# Reshaping a nanobody against a cytochrome c

The starting design is a 124-residue nanobody that meets its target mainly through its CDR3 loop. The target is a cytochrome c from candidate division NC10, and the sequence shown may be just one domain of it. Every structure and binding effect described here is inferred by computation, and none has been observed experimentally.

Target sequence: MTREEMGKILTNPVPVSQQSIENGRRLFEIYCALCHGTNAKGMGPVAVKFVPPPDLTLPFFAQKSDGYIYGTIRNGGPIMPAHGTVLAPKERWDIVNFLRSLQTQ

Starting nanobody: QVQLQESGGGLVQAGGSLRLSCAASGRSFSDYPMGWFRQAPGKEREFVAAISASGGKTYDADSVKGRFAISRDNAKNTVYLQMNSLKPEDTAVYYCAASLLKRIYPRERYYSYWGQGTQVTVSS

The two are predicted to dock like this:
Amino acid sequence: MTREEMGKILTNPVPVSQQSIENGRRLFEIYCALCHGTNAKGMGPVAVKFVPPPDLTLPFFAQKSDGYIYGTIRNGGPIMPAHGTVLAPKERWDIVNFLRSLQTQ
Amino acid sequence: QVQLQESGGGLVQAGGSLRLSCAASGRSFSDYPMGWFRQAPGKEREFVAAISASGGKTYDADSVKGRFAISRDNAKNTVYLQMNSLKPEDTAVYYCAASLLKRIYPRERYYSYWGQGTQVTVSS
């Protein structure tokens, strides 16, 4: 299943709670922040050596569905590695909830 | 951590007006968007209106646009829904909700705290 298909089909079953956001933040720091930065703006310490990841807080990414973001974490993208084997389904949803907490209008 | 209590519901004639209030207790009311949702009998809960933390931006469902206005008073920790030109189709239990997210979402799954609801009944 592609991330586009997951974006159309999957509904995030994990309620947005302080606990979910905090777990998502912790997991993001462990698995994602090296490239994306702890604020998800694409300025992580590894990013200076490669093509920087995009700013995930911008409207383009805020408009992606929860399932699309989840599918990107699971399957990876053209440059981003897949994390489906290291993150359980609930953990991926917690990361989605954390990313939502960083996004503004 | 946030408790919400709606008030102001009741019975009103079609074409009339009501003002709903939602009192919030707990911390950080002014940090987060607030919304109103409604649920008619036998239907799923639907989005009505939302307001940003500062009160500077609002979003209204198409079905209520021009008739309902959401507002907030952060000094009183209260959000309001002014409902004008009421129709029988507006009959529902109205729920106040608070989000932990800074961006406004017109979908209930993004709201983390909910009041108990207040009944609004619009007669013909």
């Amino acid at each position: 299943m592609t991330r586009e298909e997951m974006g159309k089909i999957l509904t995030n079953p994990v309620p947005v709670s302080q606990q979910s956001i905090e777990n998502g933040r912790r997991l993001f720091e462990i698995y994602c922040a090296l490239c994306h930065g702890t604020n998800a703006k694409g300025m992580g310490p590894v990013a200076v050596k490669f093509v920087p990841p995009p700013d995930l807080t911008l409207p383009f990414f805020a408009q992606k569905s929860d399932g699309y973001i989840y599918g990107t974490i699971r399957n990876g993208g053209p440059i981003m590695p897949a994390h489906g084997t290291v993150l359980a389904p609930k953990e991926r949803w917690d990361i989605v909830n954390f990313l939502r907490s960083l996004q503004t209008q | 951590q946030v408790q919400l209590q709606e008030s102001g519901g009741g019975l009103v004639q079609a074409g009339g007006s009501l003002r709903l209030s939602c009192a919030a207790s707990g911390r950080s009311f002014s940090d987060y968007p607030m919304g109103w949702f409604r649920q008619a009998p036998g239907k799923e809960r639907e989005f009505v209106a939302a307001i940003s933390a500062s009160g500077g931006k609002t979003y209204d469902a198409d079905s209520v646009k021009g008739r309902f206005a959401i507002s907030r008073d952060n000094a009183k920790n209260t959000v309001y829904l002014q409902m004008n030109s009421l129709k029988p189709e507006d009959t529902a239990v109205y729920y106040c909700a608070a989000s932990l997210l800074k961006r406004i979402y017109p979908r209930e799954r993004y709201y983390s705290y909910w009041g108990q609801g207040t009944q609004v009944t619009v007669s013909s």

Residues are numbered sequentially along each chain, without an antibody numbering scheme. Binder Leu100 lies against target Ser17, Gln18 and Ile21, and binder Leu101 against target Val16, Arg100 and Ser101. Binder residues 102 to 104 follow the target's tail, Gln103 to Gln105. Binder Arg109 and Ser112 hydrogen-bond to the target loop running from Asn12 to Val16, while binder Arg109 and Tyr110 engage Asp66 on a target helix. From the framework, binder Gln1 hydrogen-bonds to target Gln18.

Each mutant is built from the best design so far, the incumbent, and compared with it. All mutations are in the binder, and in CDR3 unless noted. They come in pairs, so an outcome belongs to both together.

## Mutant 1: Lys57 to Tyr, Arg109 to Val

What happens when Lys57, in CDR2, becomes Tyr and Arg109 becomes Val?

Prediction: The pair stabilizes the complex and becomes the incumbent. Tyr57 rests against target Gln105, which the lysine only grazed. Arg109 gives up its salt bridge to target Asp66 and hydrogen bonds to Asn12 and Val14. In exchange, Val109 nestles against target Val14 and Pro15 and forms a backbone-to-backbone hydrogen bond with Val16. A compact side chain may fit this largely nonpolar stretch well.

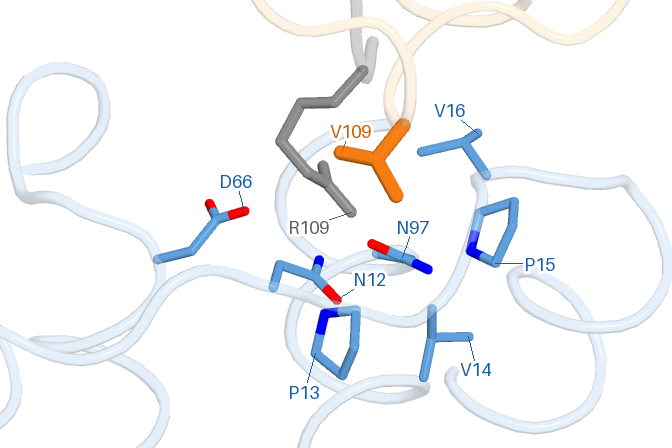
Arg109 to Val near target Asn12, Val14, Pro15, Val16 and Asp66, with the old side chain gray, the new one orange and target residues blue. Throughout, dashed lines are the polar contacts of just the one model drawn; the text counts only contacts that most of the models share.

## Mutant 2: Leu100 to Tyr, Tyr105 to Arg

How does the design respond to Tyr at 100 and Arg at 105?

Prediction: The effect is negative, and the incumbent stays. Tyr100 touches target Ser17 and Gln18, as leucine did. Tyr105 only skimmed target Arg100 and Gln103, whereas Arg105 hydrogen-bonds to Gln103 and the Ala62 backbone. However, it also presses its positive charge against target Arg100, and binder Arg103 loses contact with target Gln103. These costs may outweigh the new bonds.

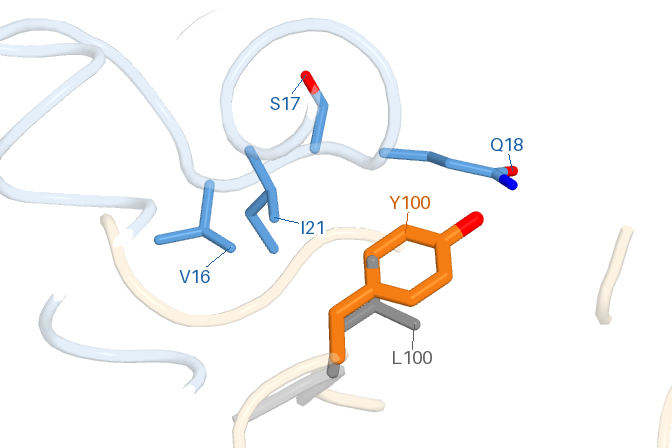
Leu100 to Tyr beside target Ser17, Gln18 and Ile21.

## Mutant 3: Leu101 to Gly, Val109 to Gln

What follows from Gly at 101 together with Gln at 109?

Prediction: A large loss, with no reliable binding position found. Glycine removes the side chain that lay among target Val16, Arg100 and Ser101, and it makes the loop more flexible. Glutamine puts a longer, polar group beside target Val14 and Pro15. Either could be responsible.

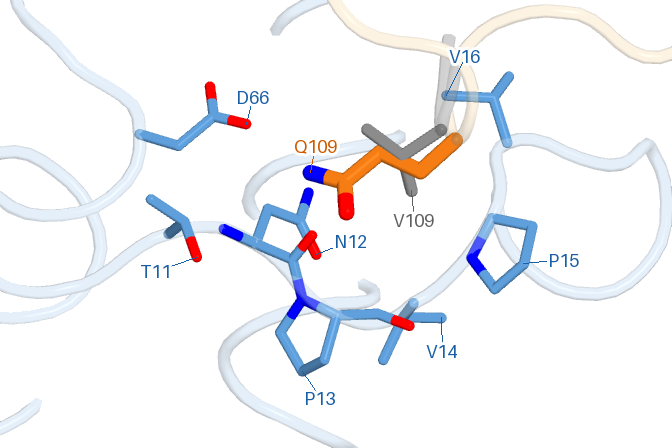
Val109 to Gln, overlaid on the incumbent's pose near target Val14, Pro15 and Val16.

## Mutant 4: Leu101 to Lys, Arg103 to Pro

How do Lys at 101 and Pro at 103 fare?

Prediction: They strongly destabilize the complex, leaving its arrangement uncertain. Lysine would bring a positive charge close to target Arg100. Proline constrains the backbone and removes the arginine that spanned target Ala62 and the tail, with its hydrogen bond to the Thr104 backbone. Both are plausible causes.

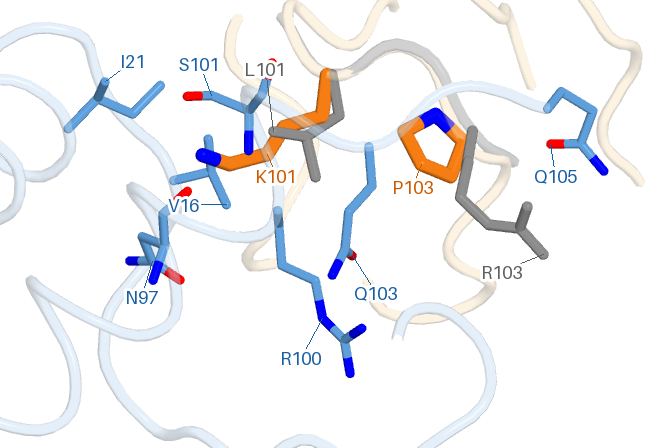
Arg103 to Pro and Leu101 to Lys, overlaid on the incumbent's pose near target Val16, Arg100, Ser101 and Gln105.

## Mutant 5: Leu100 to Arg, Tyr105 to Trp

What if position 100 takes Arg and position 105 takes Trp?

Prediction: The effect is strongly negative, and the nanobody cannot be placed with confidence. Arginine puts a charge where leucine lay against target Ser17 and Gln18. Tryptophan enlarges a residue at the edge of target Arg100 and Gln103. Lost nonpolar contact or crowding might explain it.

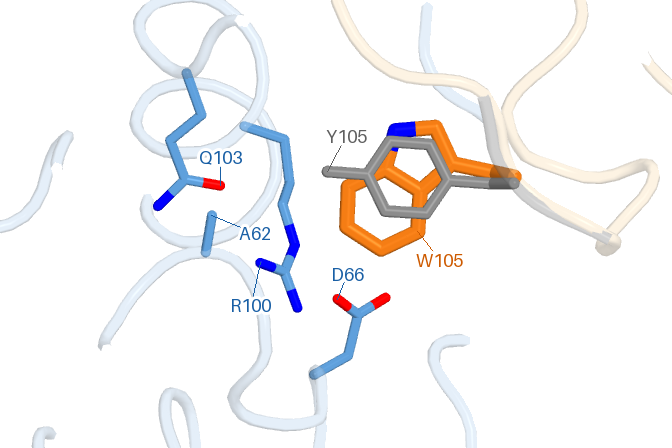
Tyr105 to Trp, overlaid on the incumbent's pose near target Ala62, Arg100 and Gln103.

## Mutant 6: Ile104 to Tyr, Tyr110 to Glu

What comes of Tyr at 104 and Glu at 110?

Prediction: The complex is greatly destabilized, and no dependable model of it emerges. Tyr110 lay against target Asp66 and hydrogen-bonded to it, so glutamate there would probably be repelled. The bulkier Tyr104 might also disturb the backbone hydrogen bond that Ile104 made to target Gln105.

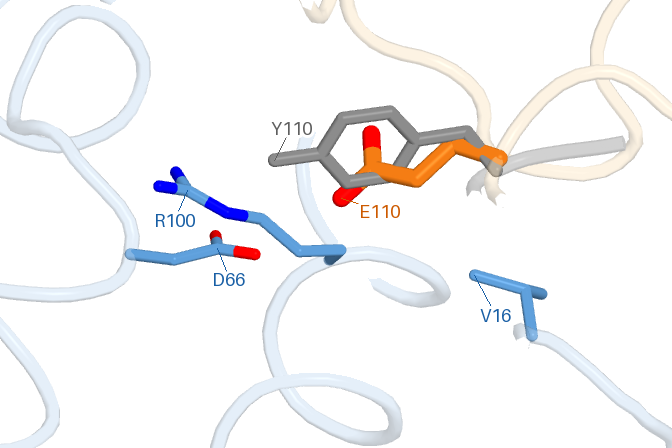
Tyr110 to Glu near target Val16, Asp66 and Arg100.

## Mutant 7: Ile104 to Leu, Tyr110 to Lys

What comes of Leu at 104 and Lys at 110?

Prediction: A gain, and this mutant takes over as incumbent. Lys110 replaces the tyrosine's contacts with a salt bridge to target Asp66, although it also approaches the like-charged target Arg100. Leu104 loses the backbone hydrogen bond to target Gln105 and only brushes it. The salt bridge is the likelier source of the gain, but it is not tested alone.

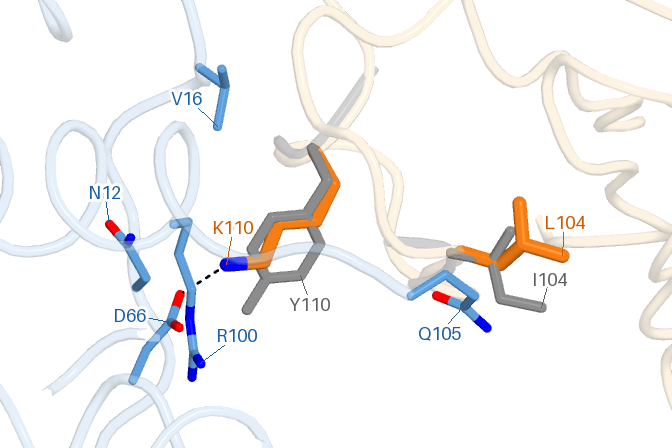
Tyr110 to Lys and Ile104 to Leu, with target Asp66, Arg100 and Gln105.

## Mutant 8: Leu104 to Val, Ser112 to Tyr

How does the complex respond to Val at 104 and Tyr at 112?

Prediction: It is destabilized, so the incumbent holds. Val104 remains as marginal to target Gln105 as leucine was. Tyr112 leans on target Ser17 but gives up the serine's hydrogen bond to the Val16 backbone. Its hydroxyl is probably too far out to serve the same purpose.

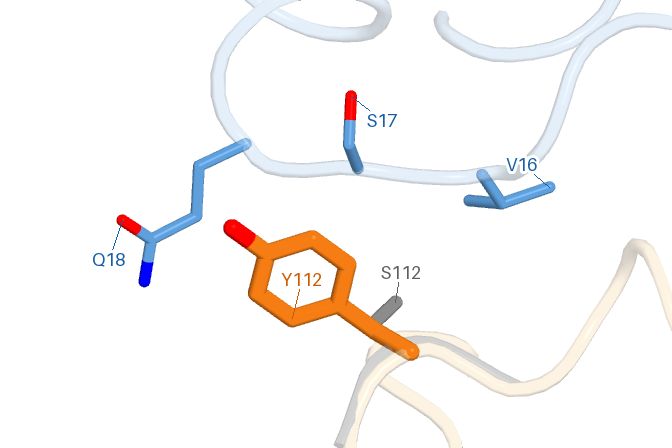
Ser112 to Tyr beside target Val16, Ser17 and Gln18.

## Mutant 9: Leu104 to Ile, Ser112 to Asn

What does Ile at 104 do alongside Asn at 112?

Prediction: A large loss. Ile104 recovers the backbone hydrogen bond to target Gln105, but Asn112 drops the bond to the target Val16 backbone and hardly reaches Val16 or Ser17. Asparagine can donate hydrogen bonds, so the difficulty here may be geometry.

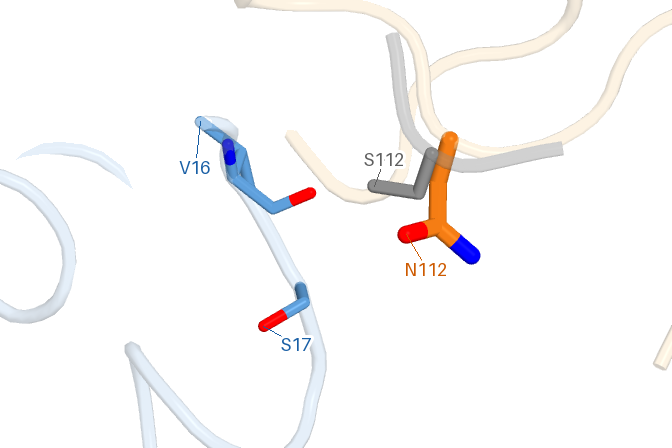
Ser112 to Asn beside target Val16 and Ser17.

## Mutant 10: Leu104 to Phe, Lys110 to Phe

What happens with Phe at both 104 and 110?

Prediction: The effect is strongly negative, with no trustworthy placement on the target. Phe110 can offer target Asp66 neither lysine's charge nor tyrosine's hydroxyl, which may leave that acid without a partner. Phe104 adds bulk near target Gln105 and could contribute too.

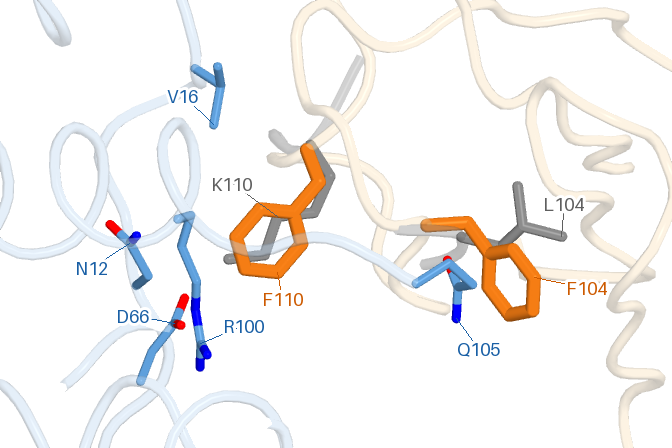
Lys110 to Phe and Leu104 to Phe, with target Asp66, Arg100 and Gln105.

## Mutant 11: Lys102 to Ser, Val109 to Asp

How do Ser at 102 and Asp at 109 affect the design?

Prediction: They destabilize the complex sharply. Ser102 still touches target Thr104, as lysine did. Asp109 loses the backbone pairing with target Val16 and only skims Thr11 and Val16, while binder Leu100 picks up contact with Val16. An acid may be poorly suited to this loop, with target Asp66 nearby.

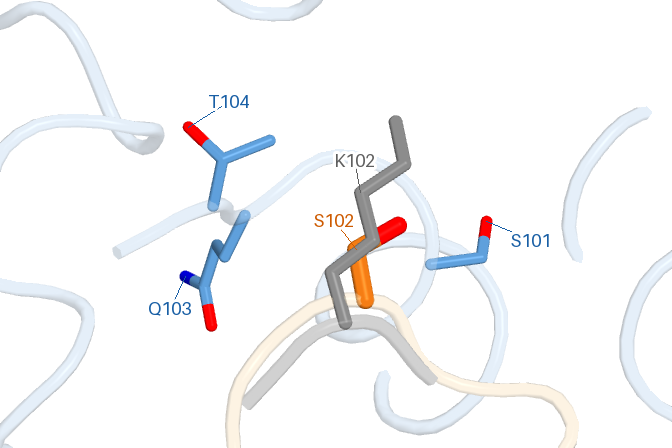
Lys102 to Ser near target Ser101, Gln103 and Thr104.

## Mutant 12: Leu104 to Ile, Ser112 to Thr

What does Ile at 104 do alongside Thr at 112?

Prediction: The effect is positive, giving a new incumbent. Ile104 regains its backbone hydrogen bond to target Gln105, and Thr112 keeps the serine's bond to the target Val16 backbone. Mutant 9 differs only at 112, so threonine is clearly favored over asparagine, probably for its short reach to a hydroxyl. Whether it also beats serine is not isolated.

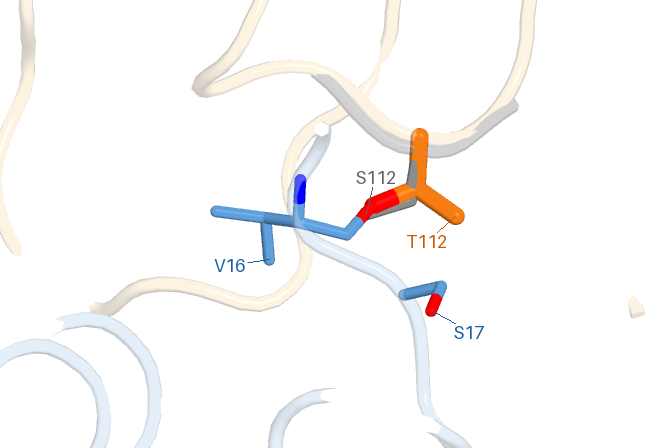
Ser112 to Thr beside target Val16 and Ser17.

## Mutant 13: Arg103 to Lys, Lys110 to Arg

What if Arg103 and Lys110 trade residue types?

Prediction: A large loss, despite the unchanged charge. Lys103 still lies along the target's tail but loses Ala62 and the hydrogen bond to the Thr104 backbone. Arg110 keeps both the salt bridge to target Asp66 and the closeness to Arg100, and binder Leu100 gains contact with target Val16. The contacts suggest that arginine's reach at 103 matters, though the bulkier Arg110 may share the blame.

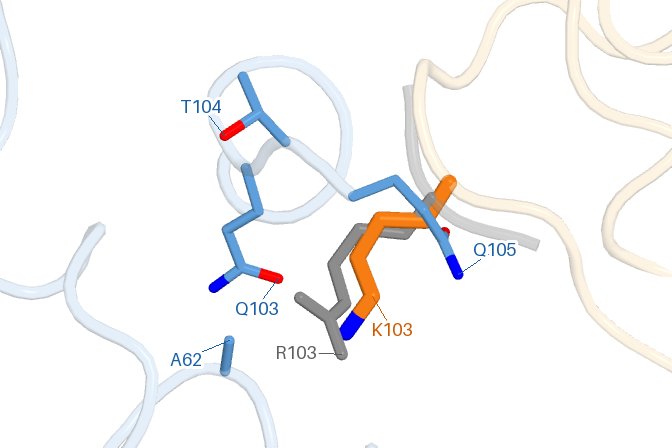
Arg103 to Lys near target Ala62, Gln103, Thr104 and Gln105.

## Mutant 14: Leu100 to Pro, Leu101 to Ile

What follows when these neighboring leucines become Pro and Ile?

Prediction: The complex is severely destabilized, and its geometry is unresolved. Proline shortens the side chain that reached target Ser17, Gln18 and Ile21 and restricts the backbone. Isoleucine branches earlier than leucine and may fit differently among target Val16, Arg100 and Ser101. Both are nonpolar, so shape probably matters as well.

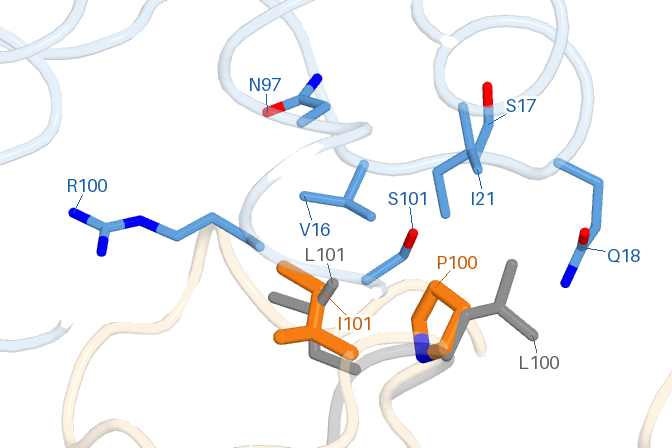
Leu100 to Pro and Leu101 to Ile, with target Val16, Gln18, Ile21, Arg100 and Ser101.

## Mutant 15: Tyr57 to Trp, Val109 to Thr

How do Trp at CDR2 position 57 and Thr at 109 compare with the incumbent?

Prediction: The effect is roughly neutral, and the incumbent is kept. Trp57 rests on target Gln105 as tyrosine did. Thr109, close to valine in shape, preserves the backbone pairing with target Val16. Both positions appear to tolerate a similar residue.

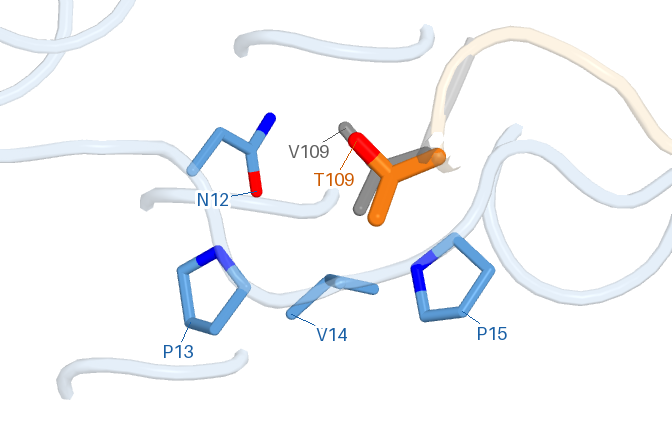
Val109 to Thr near target Asn12, Pro13, Val14 and Pro15.

## Mutant 16: Lys102 to Ser, Thr112 to Ser

What happens with Ser at both 102 and 112?

Prediction: A loss, so neither mutation is kept. Ser102 maintains the contact with target Thr104, and Ser112 maintains the hydrogen bond to the target Val16 backbone. The contacts do not explain this result.

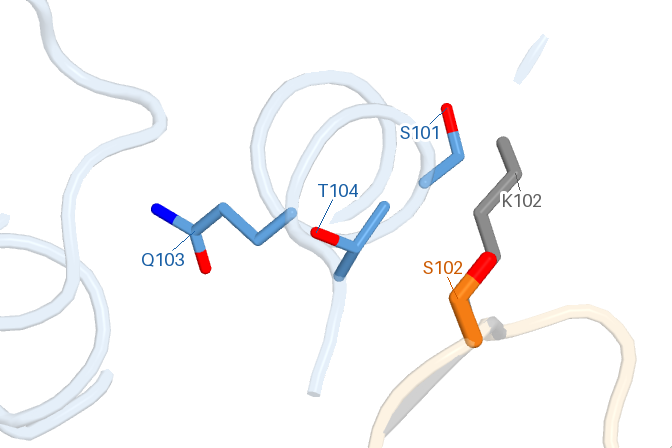
Lys102 to Ser, shown with target Ser101, Gln103 and Thr104.

## Mutant 17: Arg103 to Asn, Val109 to Arg

How does the design fare with Asn at 103 and Arg at 109?

Prediction: The pair destabilizes the complex. Asn103 still touches target Thr104 and Gln105 but no longer reaches Ala62 or Gln103. Its hydrogen bond goes to the target Gln105 backbone instead of Thr104, and binder Ile104 loses its own bond to Gln105. Arg109 keeps the backbone pairing with target Val16, touches Pro13 and Pro15, and hydrogen-bonds to the Pro13 backbone. Those additions apparently fail to offset the weaker hold on the tail.

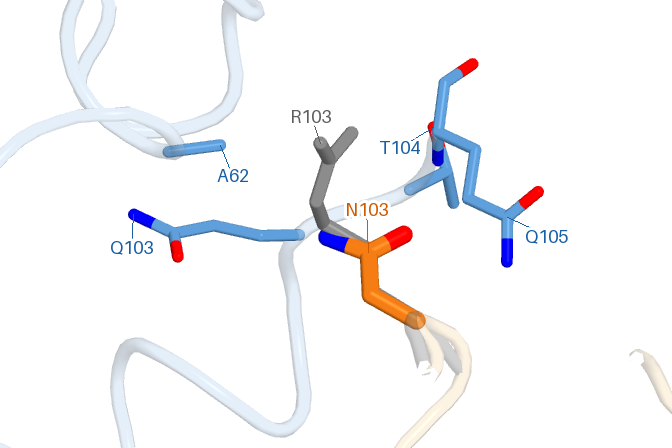
Arg103 to Asn near target Ala62, Gln103, Thr104 and Gln105.

## Mutant 18: Tyr105 to Asp, Lys110 to Val

What results from Asp at 105 and Val at 110?

Prediction: The effect is strongly negative, and no convincing binding mode is found. Valine cannot form the lysine's salt bridge to target Asp66. Aspartate might be expected to attract target Arg100, but it also removes a ring that could support CDR3. The two effects cannot be separated.

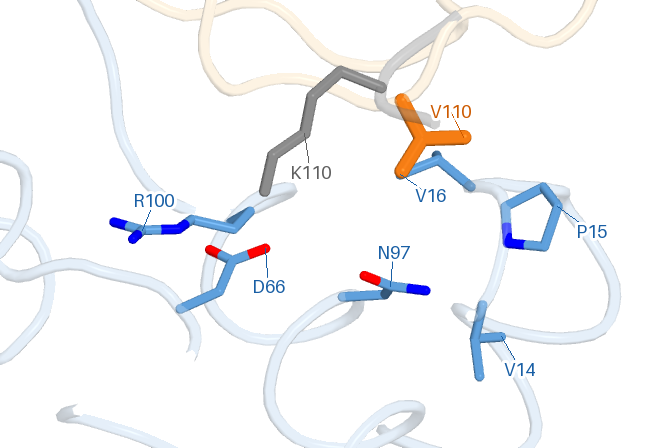
Lys110 to Val, overlaid on the incumbent's pose near target Val16, Asp66 and Arg100.

## Mutant 19: Ile104 to Leu, Tyr105 to Gln

What do Leu at 104 and Gln at 105 bring?

Prediction: A large loss. Leu104 retains the backbone hydrogen bond to target Gln105, and binder Leu100 gains contact with target Val16. The binder's new Gln105 makes no lasting contact, but tyrosine only grazed target Arg100 and Gln103, so the contacts explain little. Because an earlier incumbent carried Leu104, suspicion falls on removing Tyr105, which may help shape the loop.

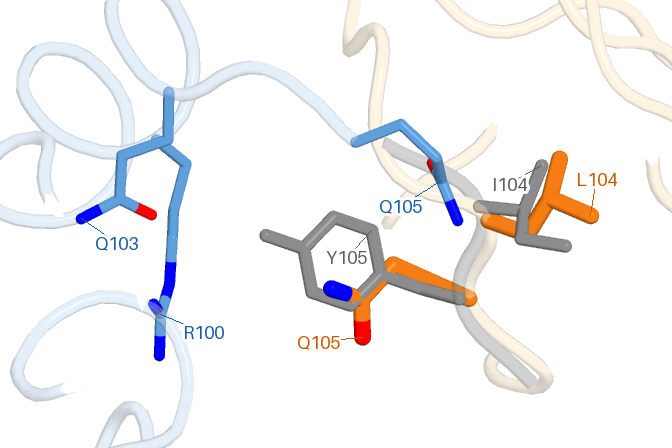
Ile104 to Leu and Tyr105 to Gln, with target Arg100, Gln103 and Gln105.

## The resulting design

Mutant 12 is the best overall, with a large predicted gain over the start and an interface modelled with moderate confidence. It carries Lys57 to Tyr, Arg109 to Val, Tyr110 to Lys and Ser112 to Thr. Position 104 has returned to its original isoleucine.

Final nanobody: QVQLQESGGGLVQAGGSLRLSCAASGRSFSDYPMGWFRQAPGKEREFVAAISASGGYTYDADSVKGRFAISRDNAKNTVYLQMNSLKPEDTAVYYCAASLLKRIYPREVKYTYWGQGTQVTVSS

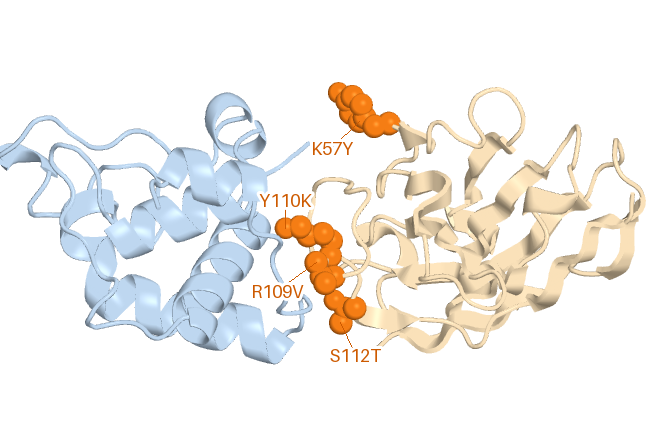
The whole final complex, with the target pale blue, the binder pale orange and side chains that differ from the start as orange spheres.

## What this target wants from a binder

The predictions favor leucines at binder positions 100 and 101, covering the target from Val16 to Ile21 and at Arg100 and Ser101. Along the target's tail they favor binder Lys102, the long reach of Arg103, Ile104 with its backbone hydrogen bond, and an aromatic ring at 57. Binder Tyr105 also seems worth keeping despite its slight contact.

At target Val16, they favor a compact Val or Thr at binder 109 that preserves backbone pairing, and a small hydroxyl side chain at 112, with Thr in the best design. Opposite target Asp66, they favor Lys at binder 110.

Predicted losses accompany acids at binder 109 or 110, nonpolar residues at 110, Tyr or Asn at 112, aromatics at 104, and every replacement tried at 100, 101, 102, 103 and 105. Since the mutations come in pairs, these are cautions about combinations more than verdicts on single residues.